Biochemist: The target is a carboxypeptidase regulatory-like domain-containing protein from Planctomycetaceae.
Target sequence: MSNRYIICSCLLLLTGCGQASDGMALTPVSGTINYQGEPIQEGVIRLIPQTGNSAPARTAQINAGNYQFTDRSAVKPGTYQVKISAYQGETGLPGDQPGGSSSSRKQYLPEQFNTKSTIEPITIPPDSDPIQHDFHLQ
Starting binder: GLPEDEYFMKRDLFNGVRGPRLRREFRRLLRMMLRVDASDPRARRRFYAAMDRFMDKVDKEAAA

Structure prediction before any mutation:
């Protein structure tokens, strides 16, 4: 008496359709960033999901003190660590070419705003209206 | 692959990077970005973590 399990249960799976978890609305986030009262002319802001937050990270340019996460870069709900970098020095100068004199483009914000950020995390609620959030870095 | 907005942002940052080591690492990250399975959350998280570490390296070298 041998009852082989015919468990080739290929039933599995028809899960292709109905997965809509990432179809939720994203929240646009924008605002201004200054350092010691001066708008950051050129830089980068990063939103990095904290532990337990499965959302993707977001990165945006800072131009003339303004930043935005809009459209496909809008932000999913969750809490994010914030890192801000600011740069000075000209872009497109001869130092951008291989072998040329190096441009002096430098990151000038203290580490507490980027590599060792202590900026207050930002929390994006689900189904939020667009958020304007300004950063005043001292 | 992943959204192109992060690619364009990293390209601008890459233009400011002078060392061949960081340029090689950036190319490796671009290859990872193109191969990431966008439907796999763990693969996406690993890529975003790698990109975050790379951007920290760029900032440290630019600060020196």
């Amino acid at each position: 008496m041998s009852n082989r399990y015919i468990i080739c249960s290929c039933l599995l799976l028809l899960t292709g359709c109905g997965q809509a978890s990432d179809g939720m609305a994203l929240t646009p986030v924008s605002g201004t960033i200054n350092y010691q009262g001066e708008p950051i002319q050129e830089g980068v802001i990063r939103l990095i999901p904290q532990t337990g937050n499965s959302a993707p990270a977001r990165t945006a340019q800072i131009n003339a003190g303004n930043y935005q996460f809009t459209d496909r870069s809008a932000v999913k709900p969750g809490t994010y660590q914030v890192k801000i970098s600011a740069y000075q020095g000209e872009t497109g100068l001869p130092g951008d070419q291989p072998g040329g004199s190096s441009s002096s483009r430098k990151q000038y914000l203290p580490e507490q705003f980027n590599t060792k950020s202590t900026i207050e995390p930002i929390t994006i609620p689900p189904d939020s209206d667009p958020i304007q959030h300004d950063f005043h870095l001292q | 692959g992943l959204p192109e907005d992060e690619y364009f942002m990293k390209r601008d940052l890459f233009n400011g990077v002078r060392g061949p080591r960081l340029r090689r690492e950036f190319r490796r990250l671009l290859r990872m970005m193109l191969r990431v399975d966008a439907s796999d959350p763990r693969a996406r998280r690993r890529f975003y973590a790698a990109m975050d570490r790379f951007m920290d390296k760029v900032d440290k070298e630019a600060a020196a």
The complexes discussed here are computer predictions, and how well each variant binds is inferred from those models, not measured. How would binding to the target shift if the binder took on E6D/Y48R/A62P, with E6 on helix 1 and the others on helix 3?

Structural biologist: It would probably weaken, so the starting design remains the best design so far. There, the binder's Y48 packs on the target's P56 and A57, while E6 lies lightly against A57, R58 and T59, and A62 against R105, K106 and Q107. The variant has no dependable predicted placement, so its new contacts can't be read. Arginine may suit the P56/A57 patch less well than an aromatic ring, but the three substitutions aren't separated.

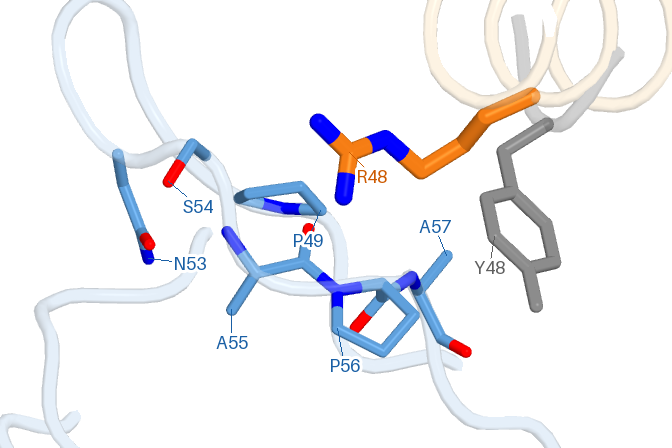
Close-up of Y48R laid onto the earlier design's pose, with the old side chain gray, the new one orange, and the target's P49, N53, S54, A55, P56 and A57 blue. Each close-up shows one of several predicted models, with close polar atoms joined by dashes; the description keeps to bonds found in a majority of the models.

Biochemist: Is Y48P/D56E/A62F, all on helix 3, a favourable change for binding the target?

Structural biologist: No, it is predicted to be unfavourable, and the starting design stays in place. The binder's D56 forms salt bridges with the target's R46 and K83 and packs on T115. Glutamate would keep that charge, but the model doesn't settle on where the variant sits. Proline tends to disrupt helices, which may contribute, though nothing here isolates it.

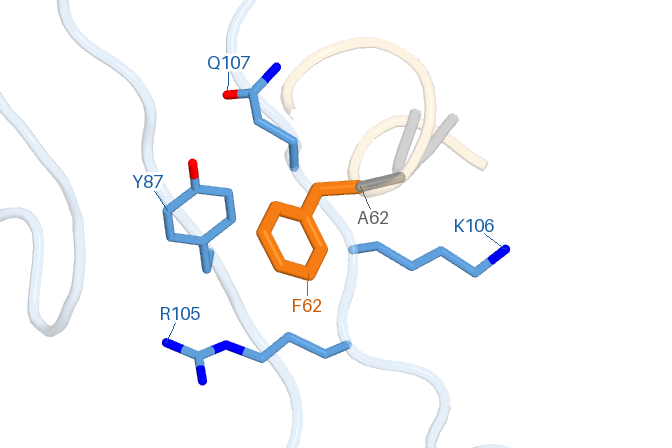
Close-up of A62F laid onto the earlier design's pose, with the target's Y87, R105, K106 and Q107.

Biochemist: Suppose Y48V/D52V/D56E were introduced into helix 3 of the starting design. What would happen to its binding?

Structural biologist: It would probably weaken. In the starting design, the binder's D52 has a salt bridge with the target's R46 and K83, packs on I48, and makes a backbone hydrogen bond to R46. Valine carries no charge to answer those two basic residues, a likely part of the loss. Again the modelled pose is too uncertain to show what replaces these contacts.

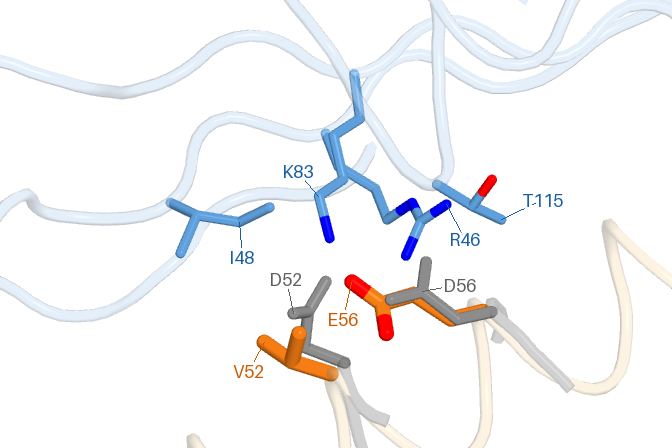
Close-up of D52V and D56E laid onto the earlier design's pose, with the target's R46, I48, K83 and T115.

Biochemist: How would binding shift if the starting design took on D5G alone, on helix 1?

Structural biologist: It would likely weaken. That is hard to explain from the contacts, because the binder's D5 only grazes the target's S73 to begin with. The variant's placement is also unreliable, so the cause stays open.

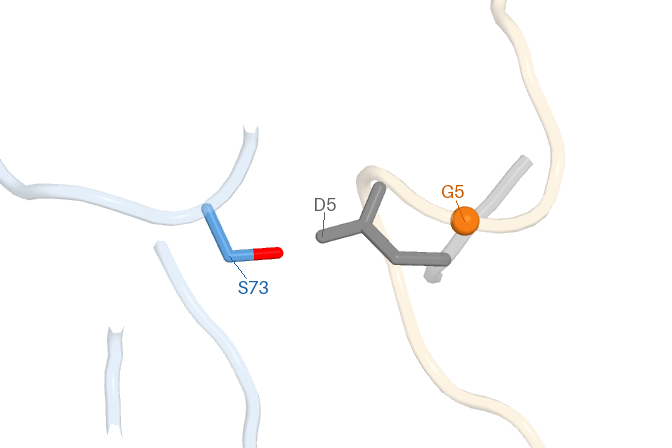
Close-up of D5G, with the target's S73.

Biochemist: Is D5G/F8R/R18P favourable for binding? D5 and F8 are on helix 1, and R18 is in the loop after it.

Structural biologist: No, unfavourable by prediction, and the starting design is kept. F8 has no lasting contact with the target there, while the binder's R18 packs on the target's S102. Proline is shorter than arginine and may not cover S102 as well. D5G also ranks worse by itself, so the blame can't be assigned to R18P, and the variant's own contacts can't be trusted.

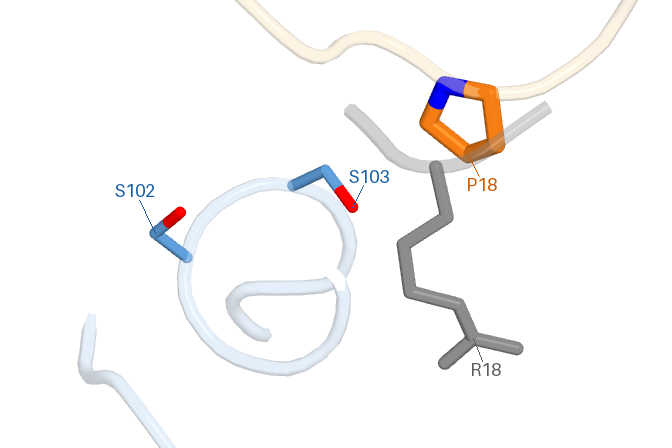
Close-up of R18P, with the target's S102 and S103.

Biochemist: Suppose R18M/D56F/K60D were introduced into the starting design. What would happen to its binding?

Structural biologist: It would probably weaken. Before the change, the binder's R18 packs on the target's S102, K60 on helix 3 packs on T115, and D56 pairs with R46 and K83. Phenylalanine has no negative charge to offer those basic residues, which may matter here. No trustworthy pose emerges for the variant, and the three effects remain tangled.

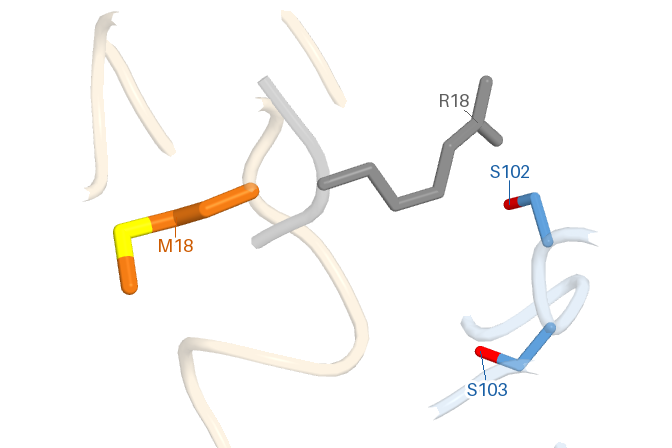
Close-up of R18M laid onto the earlier design's pose, with the target's S102 and S103.

Biochemist: How would binding shift if the starting design took on D5G/A62I?

Structural biologist: It would probably strengthen a great deal, so this variant becomes the best design so far. The binder's I62 now packs on the target's Y87, R105, K106 and Q107, with a backbone-to-backbone hydrogen bond to Q107, where A62 made only light contact. G5 still just grazes R72 and S73. The pose shifts: F8 gains packing on T59, while M9 and K10 lose contacts with T59 and R18 loses S102. Since D5G alone ranks worse, the larger hydrophobic side chain at 62 is the likelier source of the gain, though A62I isn't tested alone.

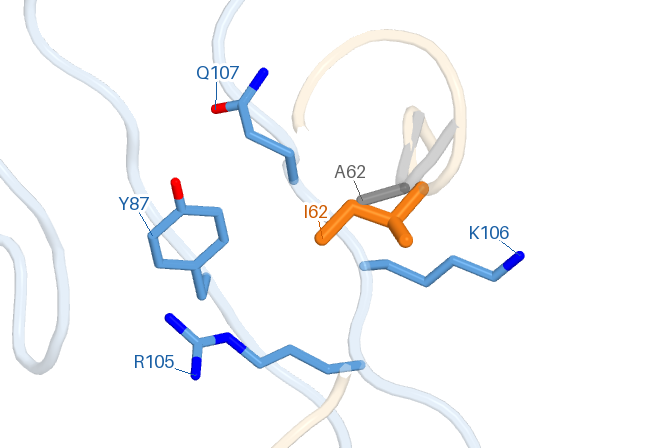
Close-up of A62I, with the target's Y87, R105, K106 and Q107.

Biochemist: Starting now from that design, is D56T/I62L/A64N a favourable change for binding?

Structural biologist: No, strongly unfavourable by prediction, and the D5G/A62I design is kept. It has I62 packed around the target's Y87 and Q107, D56 paired with R46 and K83, and A64, near the binder's end, packed on Y108 with a backbone-to-backbone hydrogen bond to Q107. Threonine gives up the charge at 56, a plausible cost. The variant's pose is too unsure to say what survives.

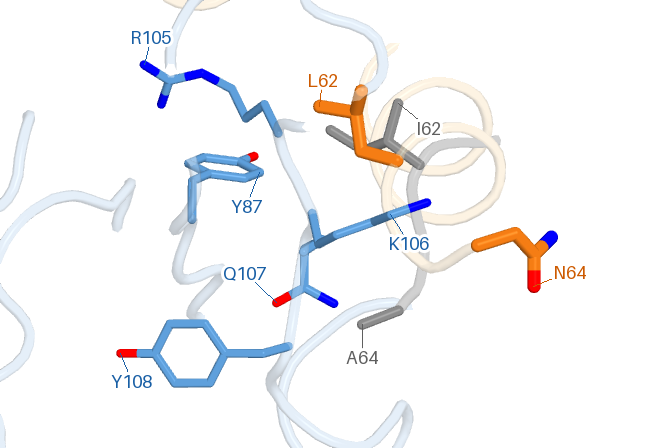
Close-up of I62L and A64N, with the target's Y87, R105, K106, Q107 and Y108.

Biochemist: Suppose E4R/F8L/G16I were introduced into the best design so far. What would happen to its binding?

Structural biologist: It would likely weaken a great deal. In the best design so far, the binder's E4 makes a backbone hydrogen bond to the target's R72, F8 packs on T59 and A60, and G16 sits lightly by R105. E4R places a positive charge near R72, which is also positive, so repulsion is possible. The model gives no firm pose for the variant, and the substitutions aren't separated.

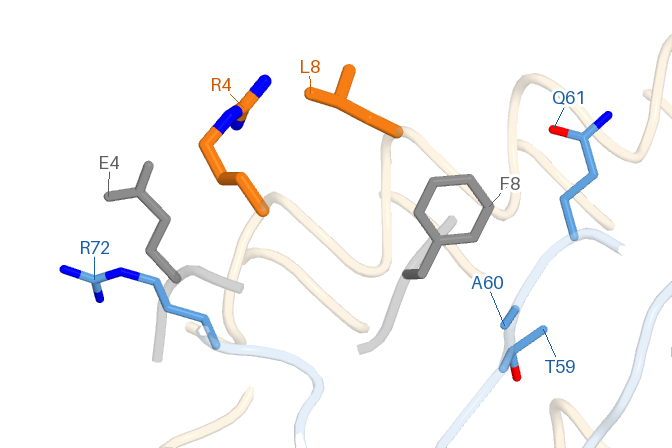
Close-up of F8L and E4R laid onto the earlier design's pose, with the target's T59, A60, Q61 and R72.

Biochemist: How would binding shift if the best design so far took on K10Y/D12S on helix 1 and R44V on helix 3?

Structural biologist: It would probably strengthen, and all three substitutions carry forward. K10 and D12 have no steady target contact beforehand. Afterwards, the binder's Y10 packs on the target's T59 and S12 hydrogen-bonds to Q61, while V44 loses R44's light touch on P56. The pose shifts too: E6 gains a salt bridge with R58, M9 packs on T59 and L13 on the target's V44, while F8 leaves T59. An aromatic side chain at 10 probably offers T59 more surface, but the gain belongs to the set.

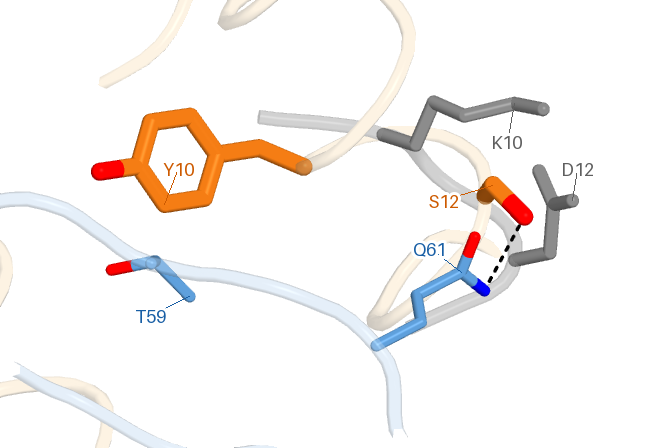
Close-up of K10Y and D12S, with the target's T59 and Q61.

Biochemist: Is M9F/D59E/I62A favourable for binding, with M9 on helix 1 and the other two on helix 3?

Structural biologist: No, strongly unfavourable by prediction. A62 loses I62's steady contacts with the target altogether, probably because alanine is so much smaller. E59 keeps the salt bridge with the target's R46 and the hydrogen bonds to S85 and Y87, but not D59's packing on Q107. F9 moves from T59 to V44 and Q61, and the binder's E6 loses R58 as the pose shifts. The best design so far is unchanged.

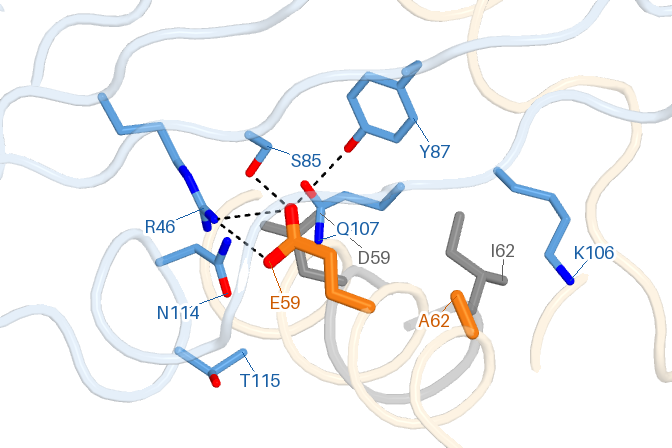
Close-up of D59E and I62A, with the target's R46, S85, Y87, K106, Q107, N114 and T115.

Biochemist: Suppose S12R/E61A/I62A were introduced into that same design. What would happen to its binding?

Structural biologist: It would probably weaken. A62 packs only on the target's Q107, without I62's contacts with Y87, R105 and K106, as might be expected of a smaller side chain. R12 swaps S12's hydrogen bond to Q61 for light touches on E42, Q61, T91 and R105. E61 has no steady contact before or after. The binder's A64 also loses Q107 and Y108, so several losses overlap.

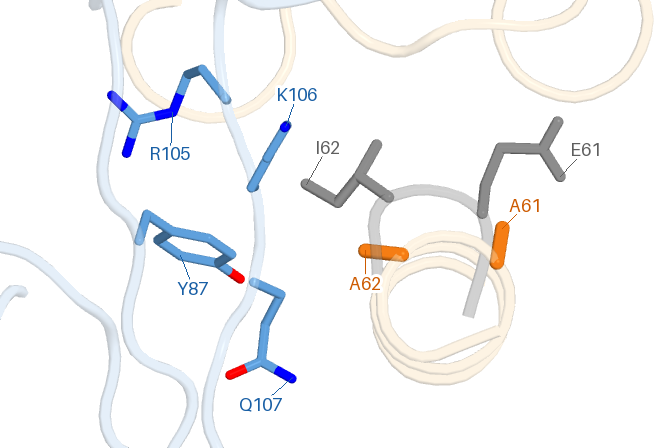
Close-up of I62A and E61A, with the target's Y87, R105, K106 and Q107.

Biochemist: How would binding shift if the best design so far took on Y10F/I62A?

Structural biologist: It would likely weaken a great deal. F10 no longer holds the target's T59, and A62 keeps K106 and Q107 but loses Y87 and R105. The binder's E6 also loses its salt bridge with R58. Phenylalanine lacks tyrosine's polar hydroxyl, which may matter beside T59, but this pair can't separate position 10 from position 62.

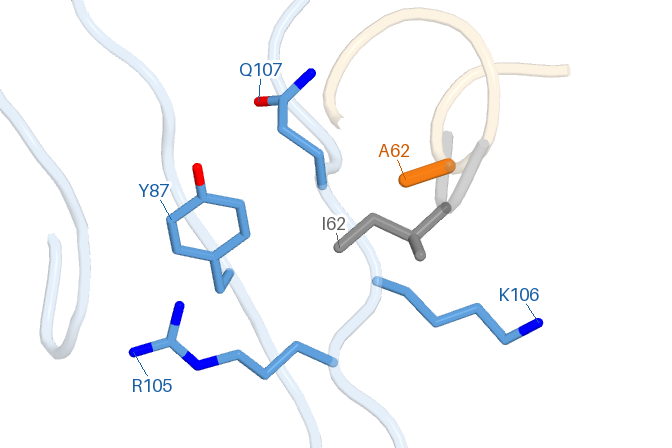
Close-up of I62A, with the target's Y87, R105, K106 and Q107.

Biochemist: Is M33Y, on helix 2, a favourable change for binding?

Structural biologist: Neutral by prediction, neither favourable nor harmful, so it isn't carried forward. Neither M33 nor Y33 has a steady contact with the target, which fits the result. The binder's P3 does gain packing on the target's R72, without a visible benefit.

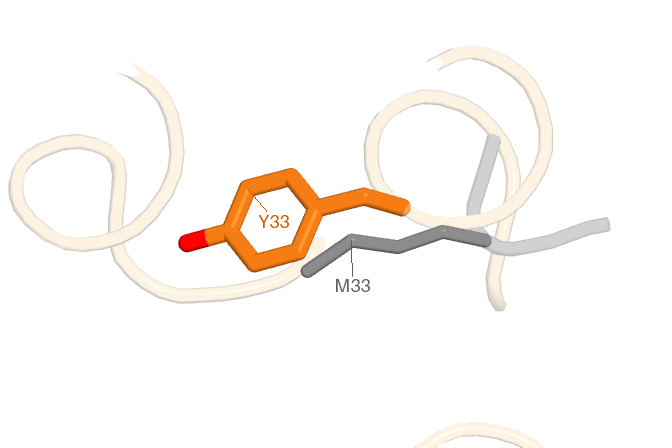
Close-up of M33Y, where no target residue is close enough to be drawn.

Biochemist: Suppose Y10F/F14K/I62P were introduced into the best design so far. What would happen to its binding?

Structural biologist: It would probably weaken a great deal. At stake are Y10's packing on the target's T59, F14's light touch on Y87, and I62's contacts from Y87 to Q107. Proline is a poor fit within a helix, a possible cause at 62. The variant can't be placed with any confidence, so the shares stay unknown.

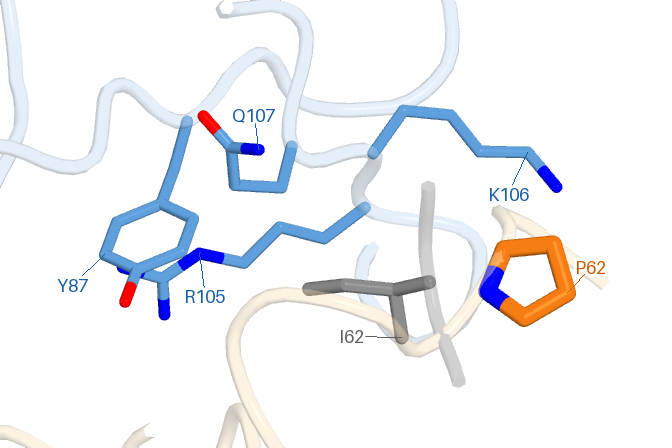
Close-up of I62P laid onto the earlier design's pose, with the target's Y87, R105, K106 and Q107.

Biochemist: How would binding shift if that design took on S12N/M55Y/K60L?

Structural biologist: It would likely weaken a great deal, even though Y55 packs on the target's V44, R46 and T59, where M55 reaches only R46. L60 still packs on T115. However, N12 loses S12's hydrogen bond to Q61, L13 leaves Q61, and the binder's E6 loses R58. Those lost polar contacts may outweigh the added packing.

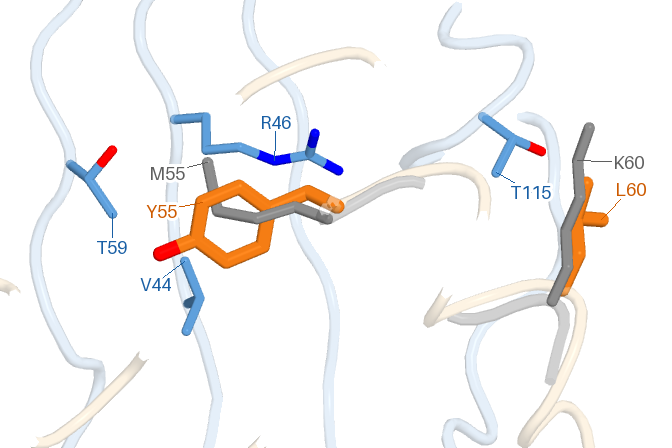
Close-up of M55Y and K60L, with the target's V44, R46, T59 and T115.

Biochemist: Is D59E/I62Q/A63T favourable for binding the target?

Structural biologist: No, strongly unfavourable by prediction. Q62 only skims the target's R105, K106 and Q107, perhaps because a polar side chain packs less well there than isoleucine. E59 keeps R46, S85 and Q107 and adds N114, but loses the hydrogen bond to Y87. T63 touches Q107 lightly, much as A63 does. The shifted pose also costs E6 its contact with R58 and Y48 its contact with P56.

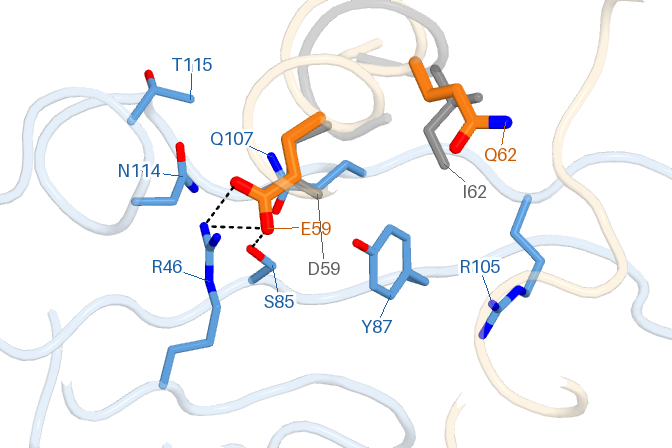
Close-up of D59E and I62Q, with the target's R46, S85, Y87, R105, Q107, N114 and T115.

Biochemist: Suppose V36I/P41E/R45I were introduced into the best design so far, V36 in a loop and the others on helix 3. What would happen to its binding?

Structural biologist: It would likely improve, and all three substitutions are carried forward. None of the original residues has a steady target contact. Now the binder's E41 forms a salt bridge with the target's K76, and I45 packs on A55 and P56; I36 still touches nothing. Opposite charges at 41 and a hydrophobic side chain at 45 plausibly help, though their shares are unknown. P3 also packs on R72, and E6 hydrogen-bonds to S73.

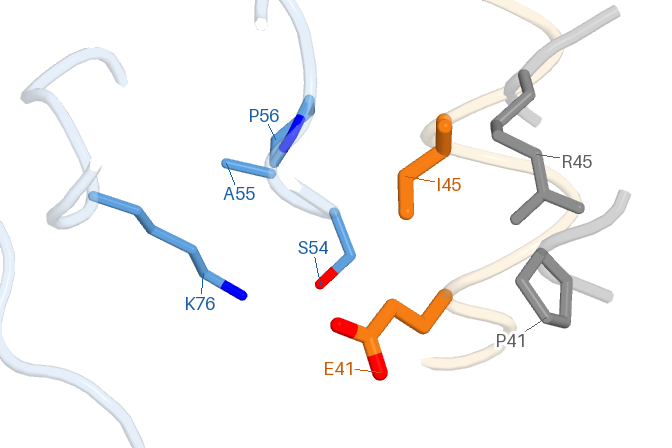
Close-up of R45I and P41E, with the target's S54, A55, P56 and K76.

Biochemist: How would binding shift if this newest design took on P3D alone, in the loop before helix 1?

Structural biologist: It would probably strengthen, so P3D is kept. P3 already packs on the target's R72; D3 keeps that packing and adds a salt bridge, as its negative charge allows. I45 gains packing on S54, while E6 loses its hydrogen bond to S73. With only one substitution made, the gain belongs to P3D.

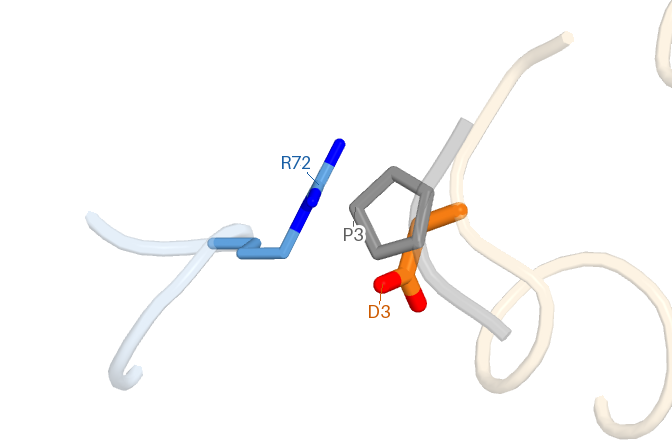
Close-up of P3D, with the target's R72.

Biochemist: Which design finishes as the best, and what does it carry?

Structural biologist: The P3D design does, and it is predicted to bind far better than the start. It combines P3D, D5G, K10Y, D12S, V36I, P41E, R44V, R45I and A62I.
Final binder: GLDEGEYFMYRSLFNGVRGPRLRREFRRLLRMMLRIDASDERAVIRFYAAMDRFMDKVDKEIAA

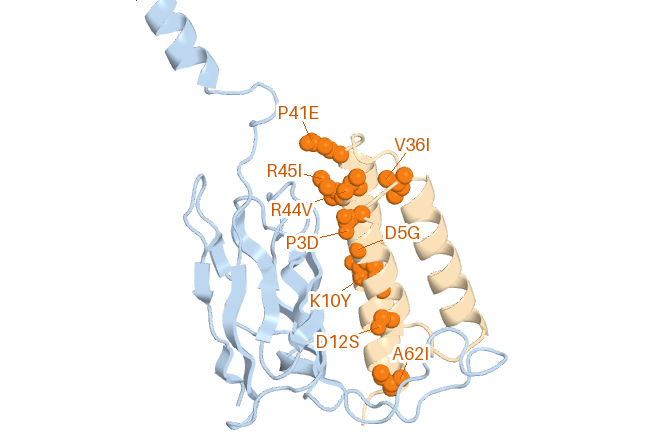
The whole final complex, with the target pale blue, the binder pale orange, and the side chains that differ from the start as orange spheres.

Biochemist: What does this target want from a binder?

Structural biologist: The predictions favor acids on helix 3 facing the target's basic R46 and K83: D52, D56 and D59. Every variant that changes one ranks worse, even with glutamate at 56 or 59, though always alongside other substitutions. Position 62 favors isoleucine against Y87, K106 and Q107; combinations with alanine, leucine, glutamine or proline there all lose ground, as do those putting phenylalanine or proline in place of the original alanine.

Near P56, the predictions favor an aromatic Y48 and a hydrophobic I45. On helix 1, they favor Y10 against T59 and a small polar S12 near Q61, again judged only in combinations. Acids also suit the edge, with D3 facing R72, the clearest single gain, and E41 facing K76.

What to avoid, on these predictions, is removing the helix 3 acids, shrinking I62, or placing proline at 48 or 62. Position 33, away from the target, matters little.